# Fitting a nanobody to a putative Tatumella immunity lipoprotein

The site on this target, a putative T6SS immunity periplasmic lipoprotein from Tatumella, mixed aliphatic and aromatic side chains with charges of both signs. A binder therefore had to cover greasy surface without stranding charged groups away from water or a partner. Every structure and binding outcome here was predicted, and none was measured.

Target sequence: MKIYLLAALALLTGCCGRSGNVPETRQAVTVLQGNGPCITYAASPGDILLSAEFIRESGKGDNFYKSLISSRPVIKKGECLPVFGFHFEPAEQYNAYYLISNLNHPRKLILKSVFTLPGDHFGPAGVGP

Starting nanobody (VHH): QVQLVESGGGLVQAGGSLRLSCAASGFISSFLFVWWYRQAPGKEREWVAAIFRGGLFTWYADSVKGRFTISRDNAKNTVYLQMNSLKPEDTAVYYCNVERDITQDSSGFYWGQGTQVTVSA

Structure prediction before any mutation:
Amino acid sequence: MKIYLLAALALLTGCCGRSGNVPETRQAVTVLQGNGPCITYAASPGDILLSAEFIRESGKGDNFYKSLISSRPVIKKGECLPVFGFHFEPAEQYNAYYLISNLNHPRKLILKSVFTLPGDHFGPAGVGP
Amino acid sequence: QVQLVESGGGLVQAGGSLRLSCAASGFISSFLFVWWYRQAPGKEREWVAAIFRGGLFTWYADSVKGRFTISRDNAKNTVYLQMNSLKPEDTAVYYCNVERDITQDSSGFYWGQGTQVTVSA
Repeated sequence: MKIYLLAALALLTGCCGRSGNVPETRQAVTVLQGNGPCITYAASPGDILLSAEFIRESGKGDNFYKSLISSRPVIKKGECLPVFGFHFEPAEQYNAYYLISNLNHPRKLILKSVFTLPGDHFGPAGVGP
Repeated sequence: QVQLVESGGGLVQAGGSLRLSCAASGFISSFLFVWWYRQAPGKEREWVAAIFRGGLFTWYADSVKGRFTISRDNAKNTVYLQMNSLKPEDTAVYYCNVERDITQDSSGFYWGQGTQVTVSA
């Protein structure tokens, strides 16, 4: 059972929290598959993707940013969010952010995923996962 | 331990403009949101504007919408608040606030010391 809403609210309700109609941040579900992450969340009907951003945690290397305001692809429940062919360096930690809106309800949501690809490959010769 | 330094405040006549800066130490990847707040003497702190990491999405309080513009220069690790058509009621100490994006840090918000803006009639 994931309690990320409670944790986010606790962090935001200290002395200072988010104001106005600024979107909340929610943790996505992330599963590593072969060459990269499969990032999913409990999408609602009509959810659309407005932007994606991938940032190496170290602050080094190339970041990725893509605006999707014109295409606004519809997101289906259970499908992996797009990664646009971005090459994630193995053994490097990345933060992925997706800005989500909805065709039927003018609400925005920020999805966050943090992941590190294995340094060598997925297999029994490496130290677990 | 993000350190924030606001600057650009001062005295300006009504109808004038000022550009505030919020410079941060630390890694730029730590900025999920940058917020501007203001507090006039004897009043509660009031939200003014916010900008998301990518710089494309911004939000404004109704009282400043159309007059203020928040922008972000990630290469300079700096956020700006352009304030145009200033009014005496905009007189306040302006604070920037950074919501850090840290996967393992329980604290998410850091504040600067503020910069005074005074708008004379």

Numbering runs sequentially along each chain and follows no antibody scheme. Every swap was made in the nanobody, and each variant was built on the best design so far, initially the starting sequence.

## F33I

Phe33, in CDR1, lay against the target's Arg18, Val22 and Ile110. With F33I, the binder was predicted to rank below the starting design. The variant could not be placed reliably on the target. Isoleucine is also hydrophobic, so the ring's shape or reach probably mattered.

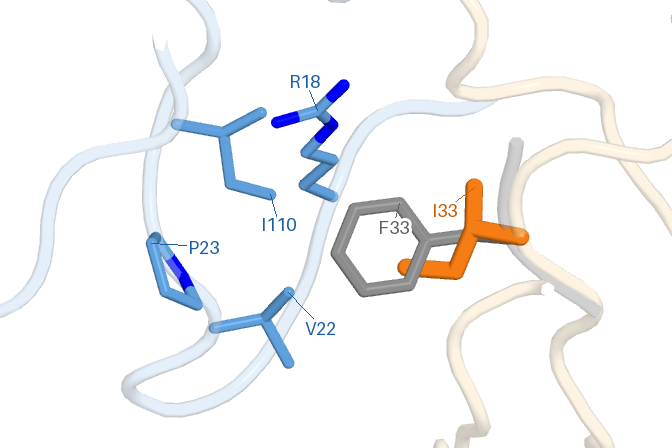
F33I laid onto the earlier design's pose, with the old side chain gray, the new one orange, and target Arg18, Val22, Pro23 and Ile110 blue. In every panel, a dashed line is a polar contact in that particular model; the description keeps to bonds found in a majority of the models.

## G54I

Gly54, in CDR2, only grazed target Glu53 and Tyr65. In predicted binding, the G54I variant was impaired. Its position on the target became uncertain. A side chain may have crowded this spot, or the loop may have needed backbone angles that glycine adopts most easily.

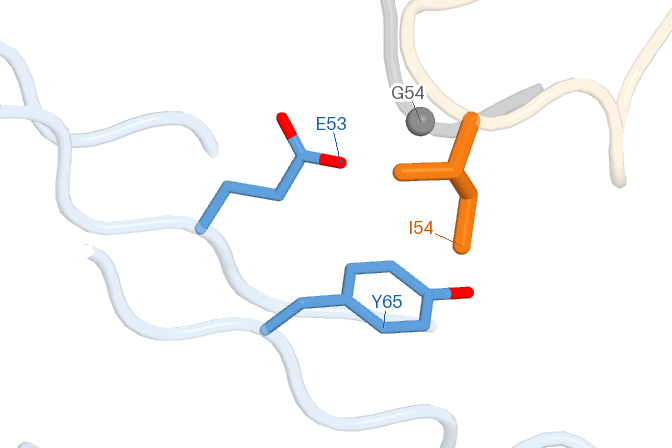
G54I near target Glu53 and Tyr65.

## F33W/I102V

Phe33 rested on target Arg18, Val22 and Ile110, while Ile102 in CDR3 brushed target Lys112. The F33W/I102V variant was expected to bind more weakly than the starting design. No dependable complex emerged. Tryptophan may have been too bulky, although its effect could not be separated from that of I102V.

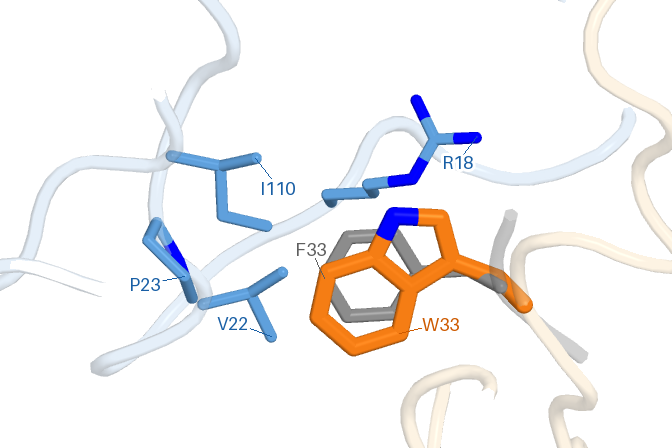
F33W with target Arg18, Val22, Pro23 and Ile110.

## E99Y

Glu99, in CDR3, lay against target Arg18 and formed a salt bridge with it. With E99Y, the binder likely ranked below the starting design. The modelled binding mode was unreliable, plausibly because a neutral, bulky ring could not replace the charge pair.

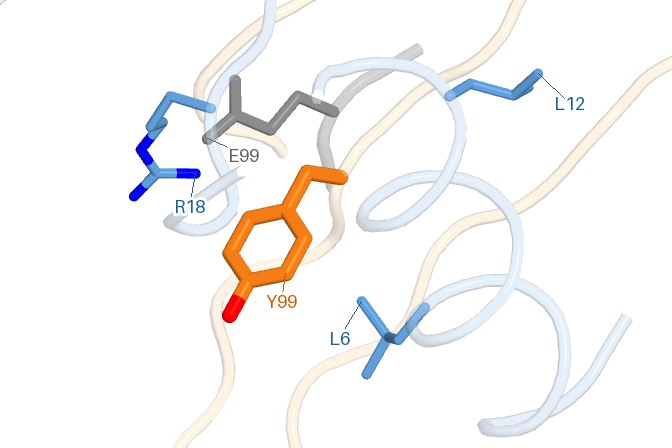
E99Y with target Leu6, Leu12 and Arg18.

## R53F/D101K

Arg53, in CDR2, contacted target Glu53, Ile55 and Tyr97. Asp101, in CDR3, lay against target Tyr97 and Lys112, hydrogen-bonding to the first and forming a salt bridge with the second. Predicted binding was impaired in the R53F/D101K variant, which had no clear placement. One swap removed a positive charge near a glutamate and the other put one near a lysine, so either could have been responsible.

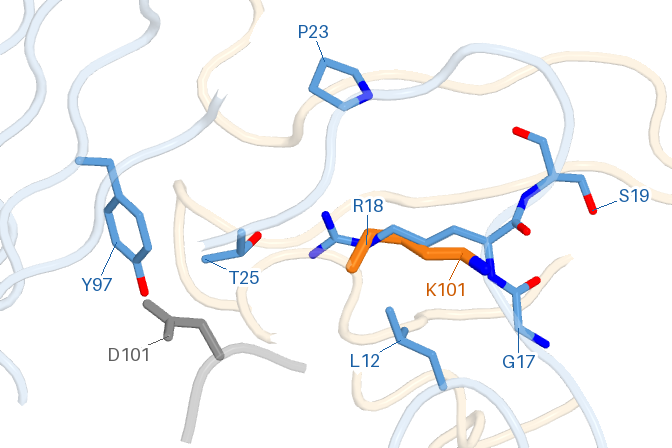
D101K laid onto the earlier design's pose, with target residues including Arg18, Pro23, Thr25 and Tyr97.

## R100K/G108K

Neither Arg100 nor Gly108, both in CDR3, touched the target consistently. The R100K/G108K variant was expected to bind more tightly than the starting design, and it became the best design so far.

The lysines made no lasting contact either, but the binder shifted. Its Thr103 and Gln104 gained backbone hydrogen bonds with target Lys112, and Gln104 settled against target Gln27. The benefit was probably indirect, perhaps through the shape of CDR3, and neither swap could be credited alone.

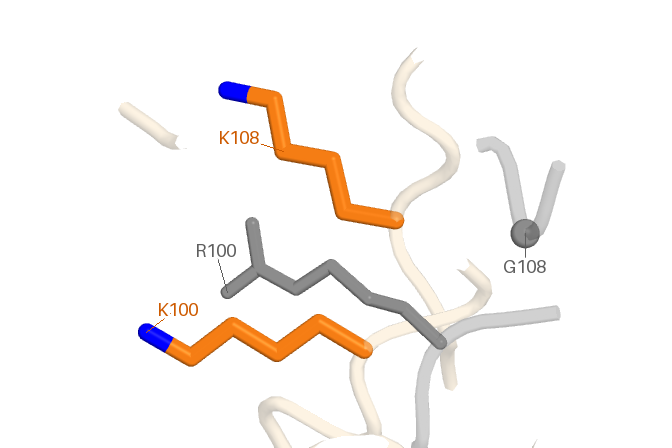
R100K/G108K, with no target residue close enough to be drawn.

## S29G/F33L

Ser29, in CDR1, lightly touched target Ile55, and Phe33 now leaned on target Val22 and Ile110. With S29G/F33L, the binder was predicted to rank far below the best design so far. It found no convincing position. Losing the ring fitted the F33I result, though glycine may also have loosened the loop.

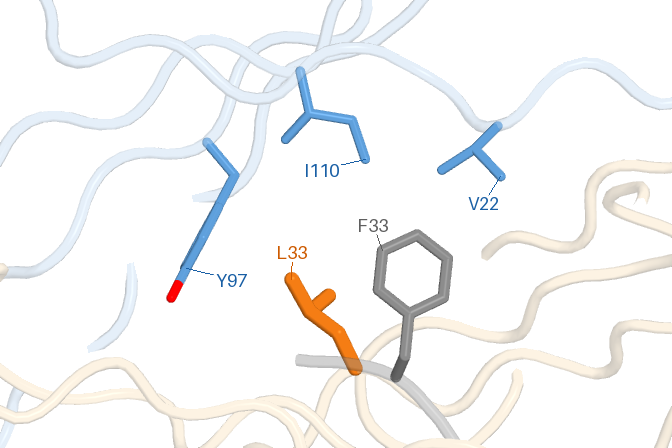
F33L with target Val22, Tyr97 and Ile110.

## F57L/Q104P

Phe57, in CDR2, covered target Leu50, Ile69 and Leu99. Gln104 contacted target Gln27 and Val114 and made backbone hydrogen bonds with target Gln27 and Lys112. Binding of the F57L/Q104P variant was computed to be impaired.

The binder moved, Leu57 reached only target Leu99, and Pro104 merely skimmed target Gln27. Asp101 also stopped lying against target Tyr97. Proline restricts the backbone and has no amide hydrogen to donate, which could explain the lost bonds, but this pair did not isolate either swap.

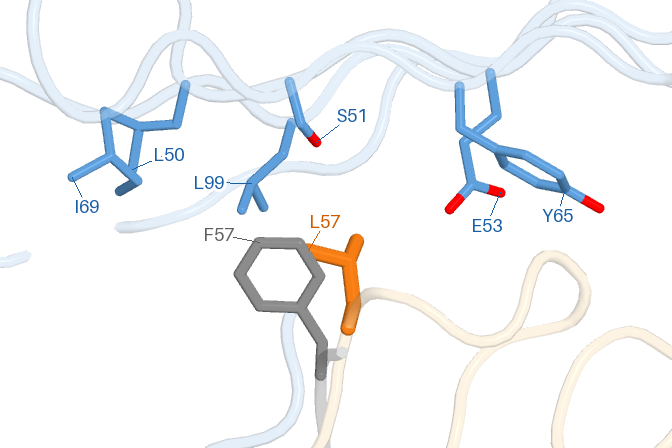
F57L with target Leu50, Ser51, Glu53, Tyr65, Ile69 and Leu99.

## F33V

Phe33 still sat against target Val22 and Ile110. The F33V variant was expected to bind much more weakly than the best design so far, and its complex was poorly defined. Smaller aliphatic residues and the larger tryptophan had now all appeared in weaker predicted binders, suggesting a close fit to phenylalanine.

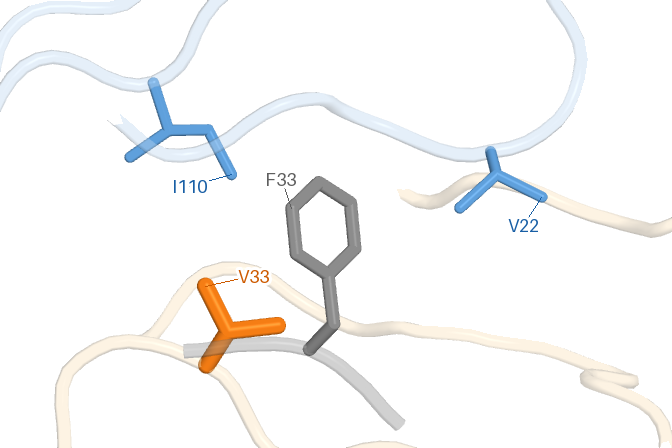
F33V with target Val22 and Ile110.

## L56H

Leu56, in CDR2, rested against target Tyr65. With L56H, the binder was predicted to rank far above the best design so far, and the swap was kept.

His56 retained the Tyr65 contact and added a hydrogen bond to target Glu53. Its ring can both lie against an aromatic residue and donate to a carboxylate, which probably suited this mixed patch. The binder also shifted: Arg53 left target Glu53 for a salt bridge with target Glu57, Phe57 traded target Leu50 for Tyr65, and Phe33 lost target Ile110.

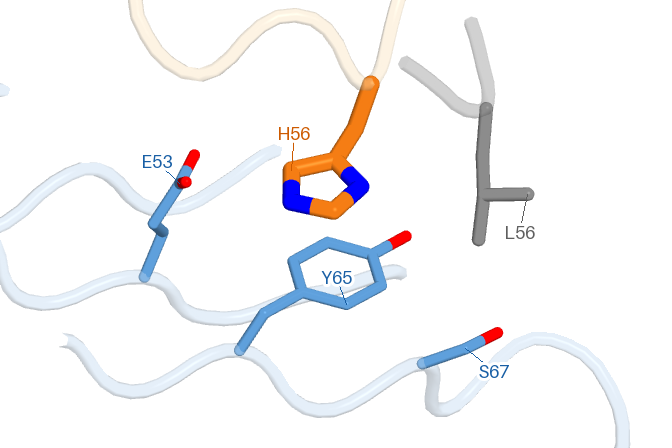
L56H with target Glu53, Tyr65 and Ser67.

## D101Q

Asp101 formed a salt bridge with target Lys112. In predicted binding, the D101Q variant was severely impaired. Gln101 made only glancing contact with the lysine. Since glutamine is polar but neutral, this single swap pointed to the negative charge as important, consistent with the earlier variant carrying D101K.

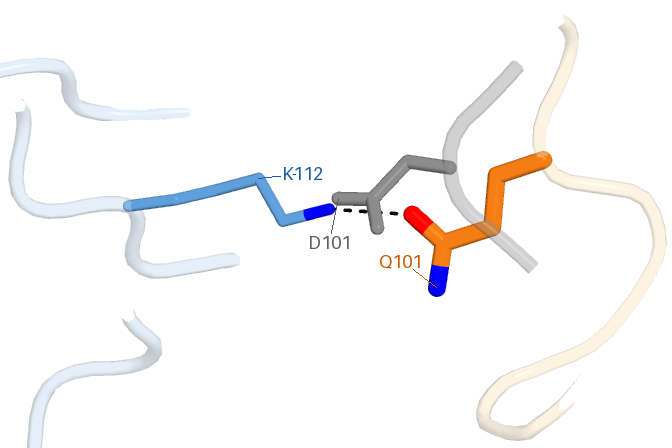
D101Q with target Lys112.

## F109Q

Phe109, in CDR3, had no persistent target contact at this stage. The F109Q variant was expected to bind more weakly than the best design so far. Gln109 brushed target Cys16, and Phe57 gained contact with target Ser51. These contacts did not explain the decline.

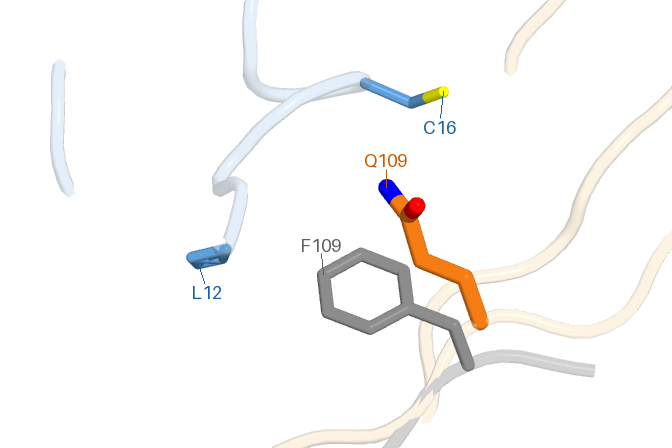
F109Q with target Leu12 and Cys16.

## F52I/F109Y

Phe52, in CDR2, pressed against target Tyr97 and Ile110, whereas Phe109 had no regular partner on the target. With F52I/F109Y, the binder likely ranked far below the best design so far. No trustworthy arrangement emerged. Removing the ring at position 52 was a plausible cause, but position 109 had also proved sensitive.

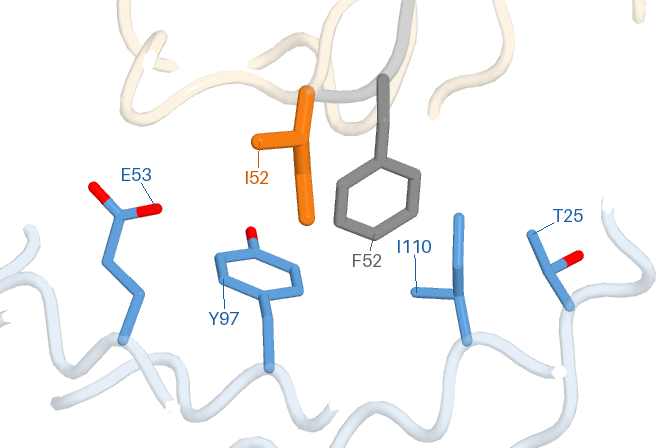
F52I with target Thr25, Glu53, Tyr97 and Ile110.

## G54R

Gly54 now sat at the edge of contact with target Glu53 and Ile55. Modelled binding of the G54R variant was greatly impaired, and its placement was uncertain despite the nearby negative charge. Both a hydrophobic and a charged replacement had fared poorly, suggesting a constraint of space or backbone geometry.

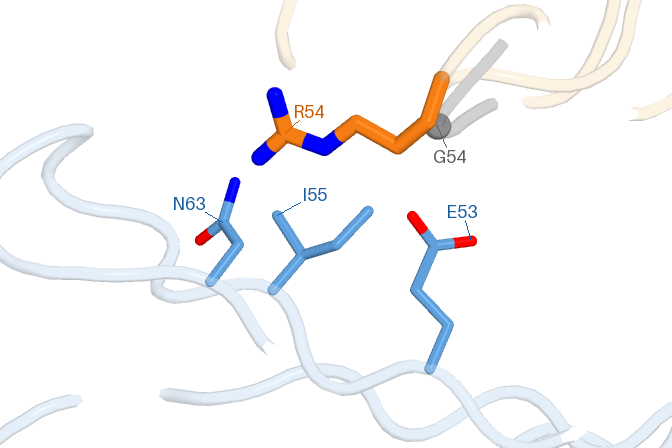
G54R laid onto the earlier design's pose, with target Glu53, Ile55 and Asn63.

## L32R/F52G

Leu32, in CDR1, touched target Tyr97, and Phe52 lay against target Tyr97 and Ile110. The L32R/F52G variant was expected to bind far more weakly than the best design so far. It could not be positioned with confidence. Both swaps removed hydrophobic cover from the same tyrosine, and Arg32 may also have been repelled by target Lys112, so their contributions remained entangled.

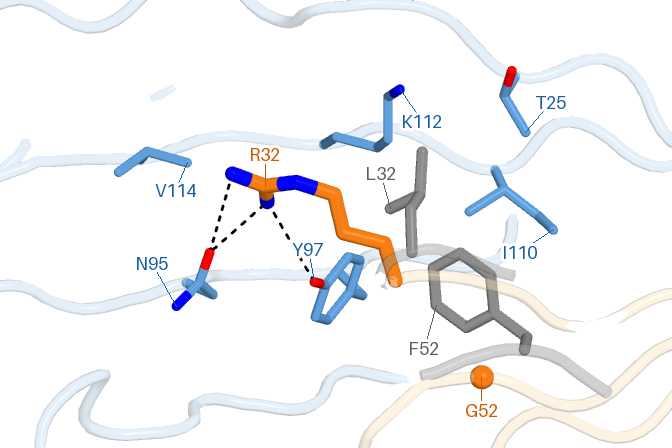
L32R/F52G with target Thr25, Asn95, Tyr97, Ile110, Lys112 and Val114.

## F57L

Phe57 now contacted target Tyr65 and Leu99. With F57L alone, the binder was predicted to rank above the best design so far, and the swap was carried forward.

Leu57 kept only the contact with target Leu99, so added contacts did not explain the gain. The smaller side chain may have fitted better beside His56. The earlier decline with F57L/Q104P could thus have reflected the proline, the absence of His56, or both.

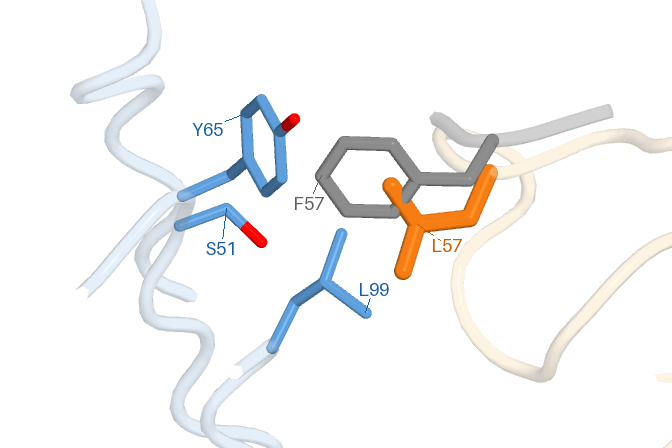
F57L with target Ser51, Tyr65 and Leu99.

## F52G

Phe52 remained against target Tyr97 and Ile110. In predicted binding, the F52G variant was sharply impaired, with no well-defined complex. Losing this side chain was therefore damaging by itself, probably because it uncovered a hydrophobic patch. That reading also fitted both paired variants that had replaced Phe52.

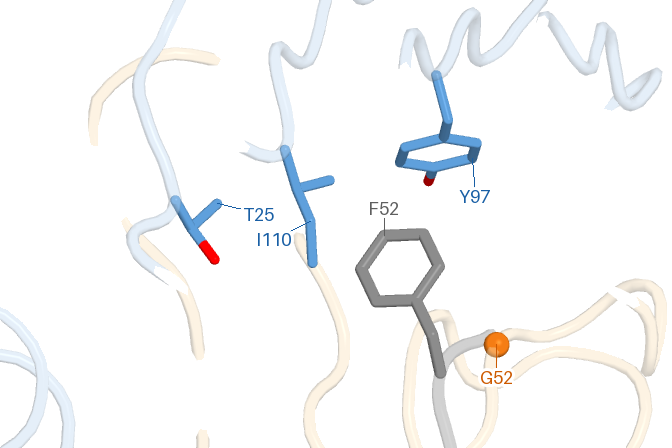
F52G with target Thr25, Tyr97 and Ile110.

## The final design and what the target wants

The best design overall carried L56H/F57L/R100K/G108K. It was predicted to bind far better than the starting nanobody, with a confidently modelled interface.

Final sequence: QVQLVESGGGLVQAGGSLRLSCAASGFISSFLFVWWYRQAPGKEREWVAAIFRGGHLTWYADSVKGRFTISRDNAKNTVYLQMNSLKPEDTAVYYCNVEKDITQDSSKFYWGQGTQVTVSA

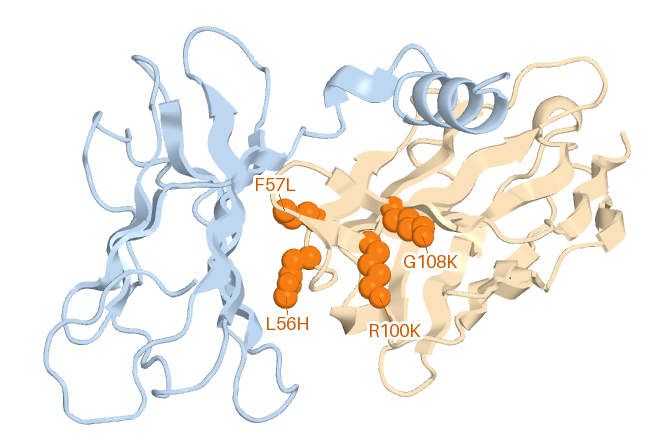
The whole final complex, with the target pale blue, the binder pale orange, and side chains that differ from the start as orange spheres.

The predictions favored hydrophobic cover in two areas. The binder's Phe52 lay on target Tyr97 and Ile110, with Leu32 also against Tyr97. Its Phe33, Trp35, Trp47 and Trp59 gathered around target Val22, although these tryptophans were never varied. Nearby, leucine was preferred to phenylalanine at binder position 57, facing target Leu99, once His56 was present.

They also favored matched polar partners: an acidic residue at binder position 101 for target Lys112, and histidine at 56 for target Glu53 and Tyr65. The binder's Arg53 paired with target Glu57 and hydrogen-bonded to Tyr97, while Gln104 met target Gln27, but neither was tested alone. The lysines at 100 and 108 were favored as a pair, apparently indirectly.

The predictions argued against replacing the binder's Phe33 or Phe52, putting a bulky side chain at Gly54, or removing the charge of Asp101. E99Y and F109Q were also disfavored, although neither position featured in the final interface, so even residues without a lasting target contact called for care.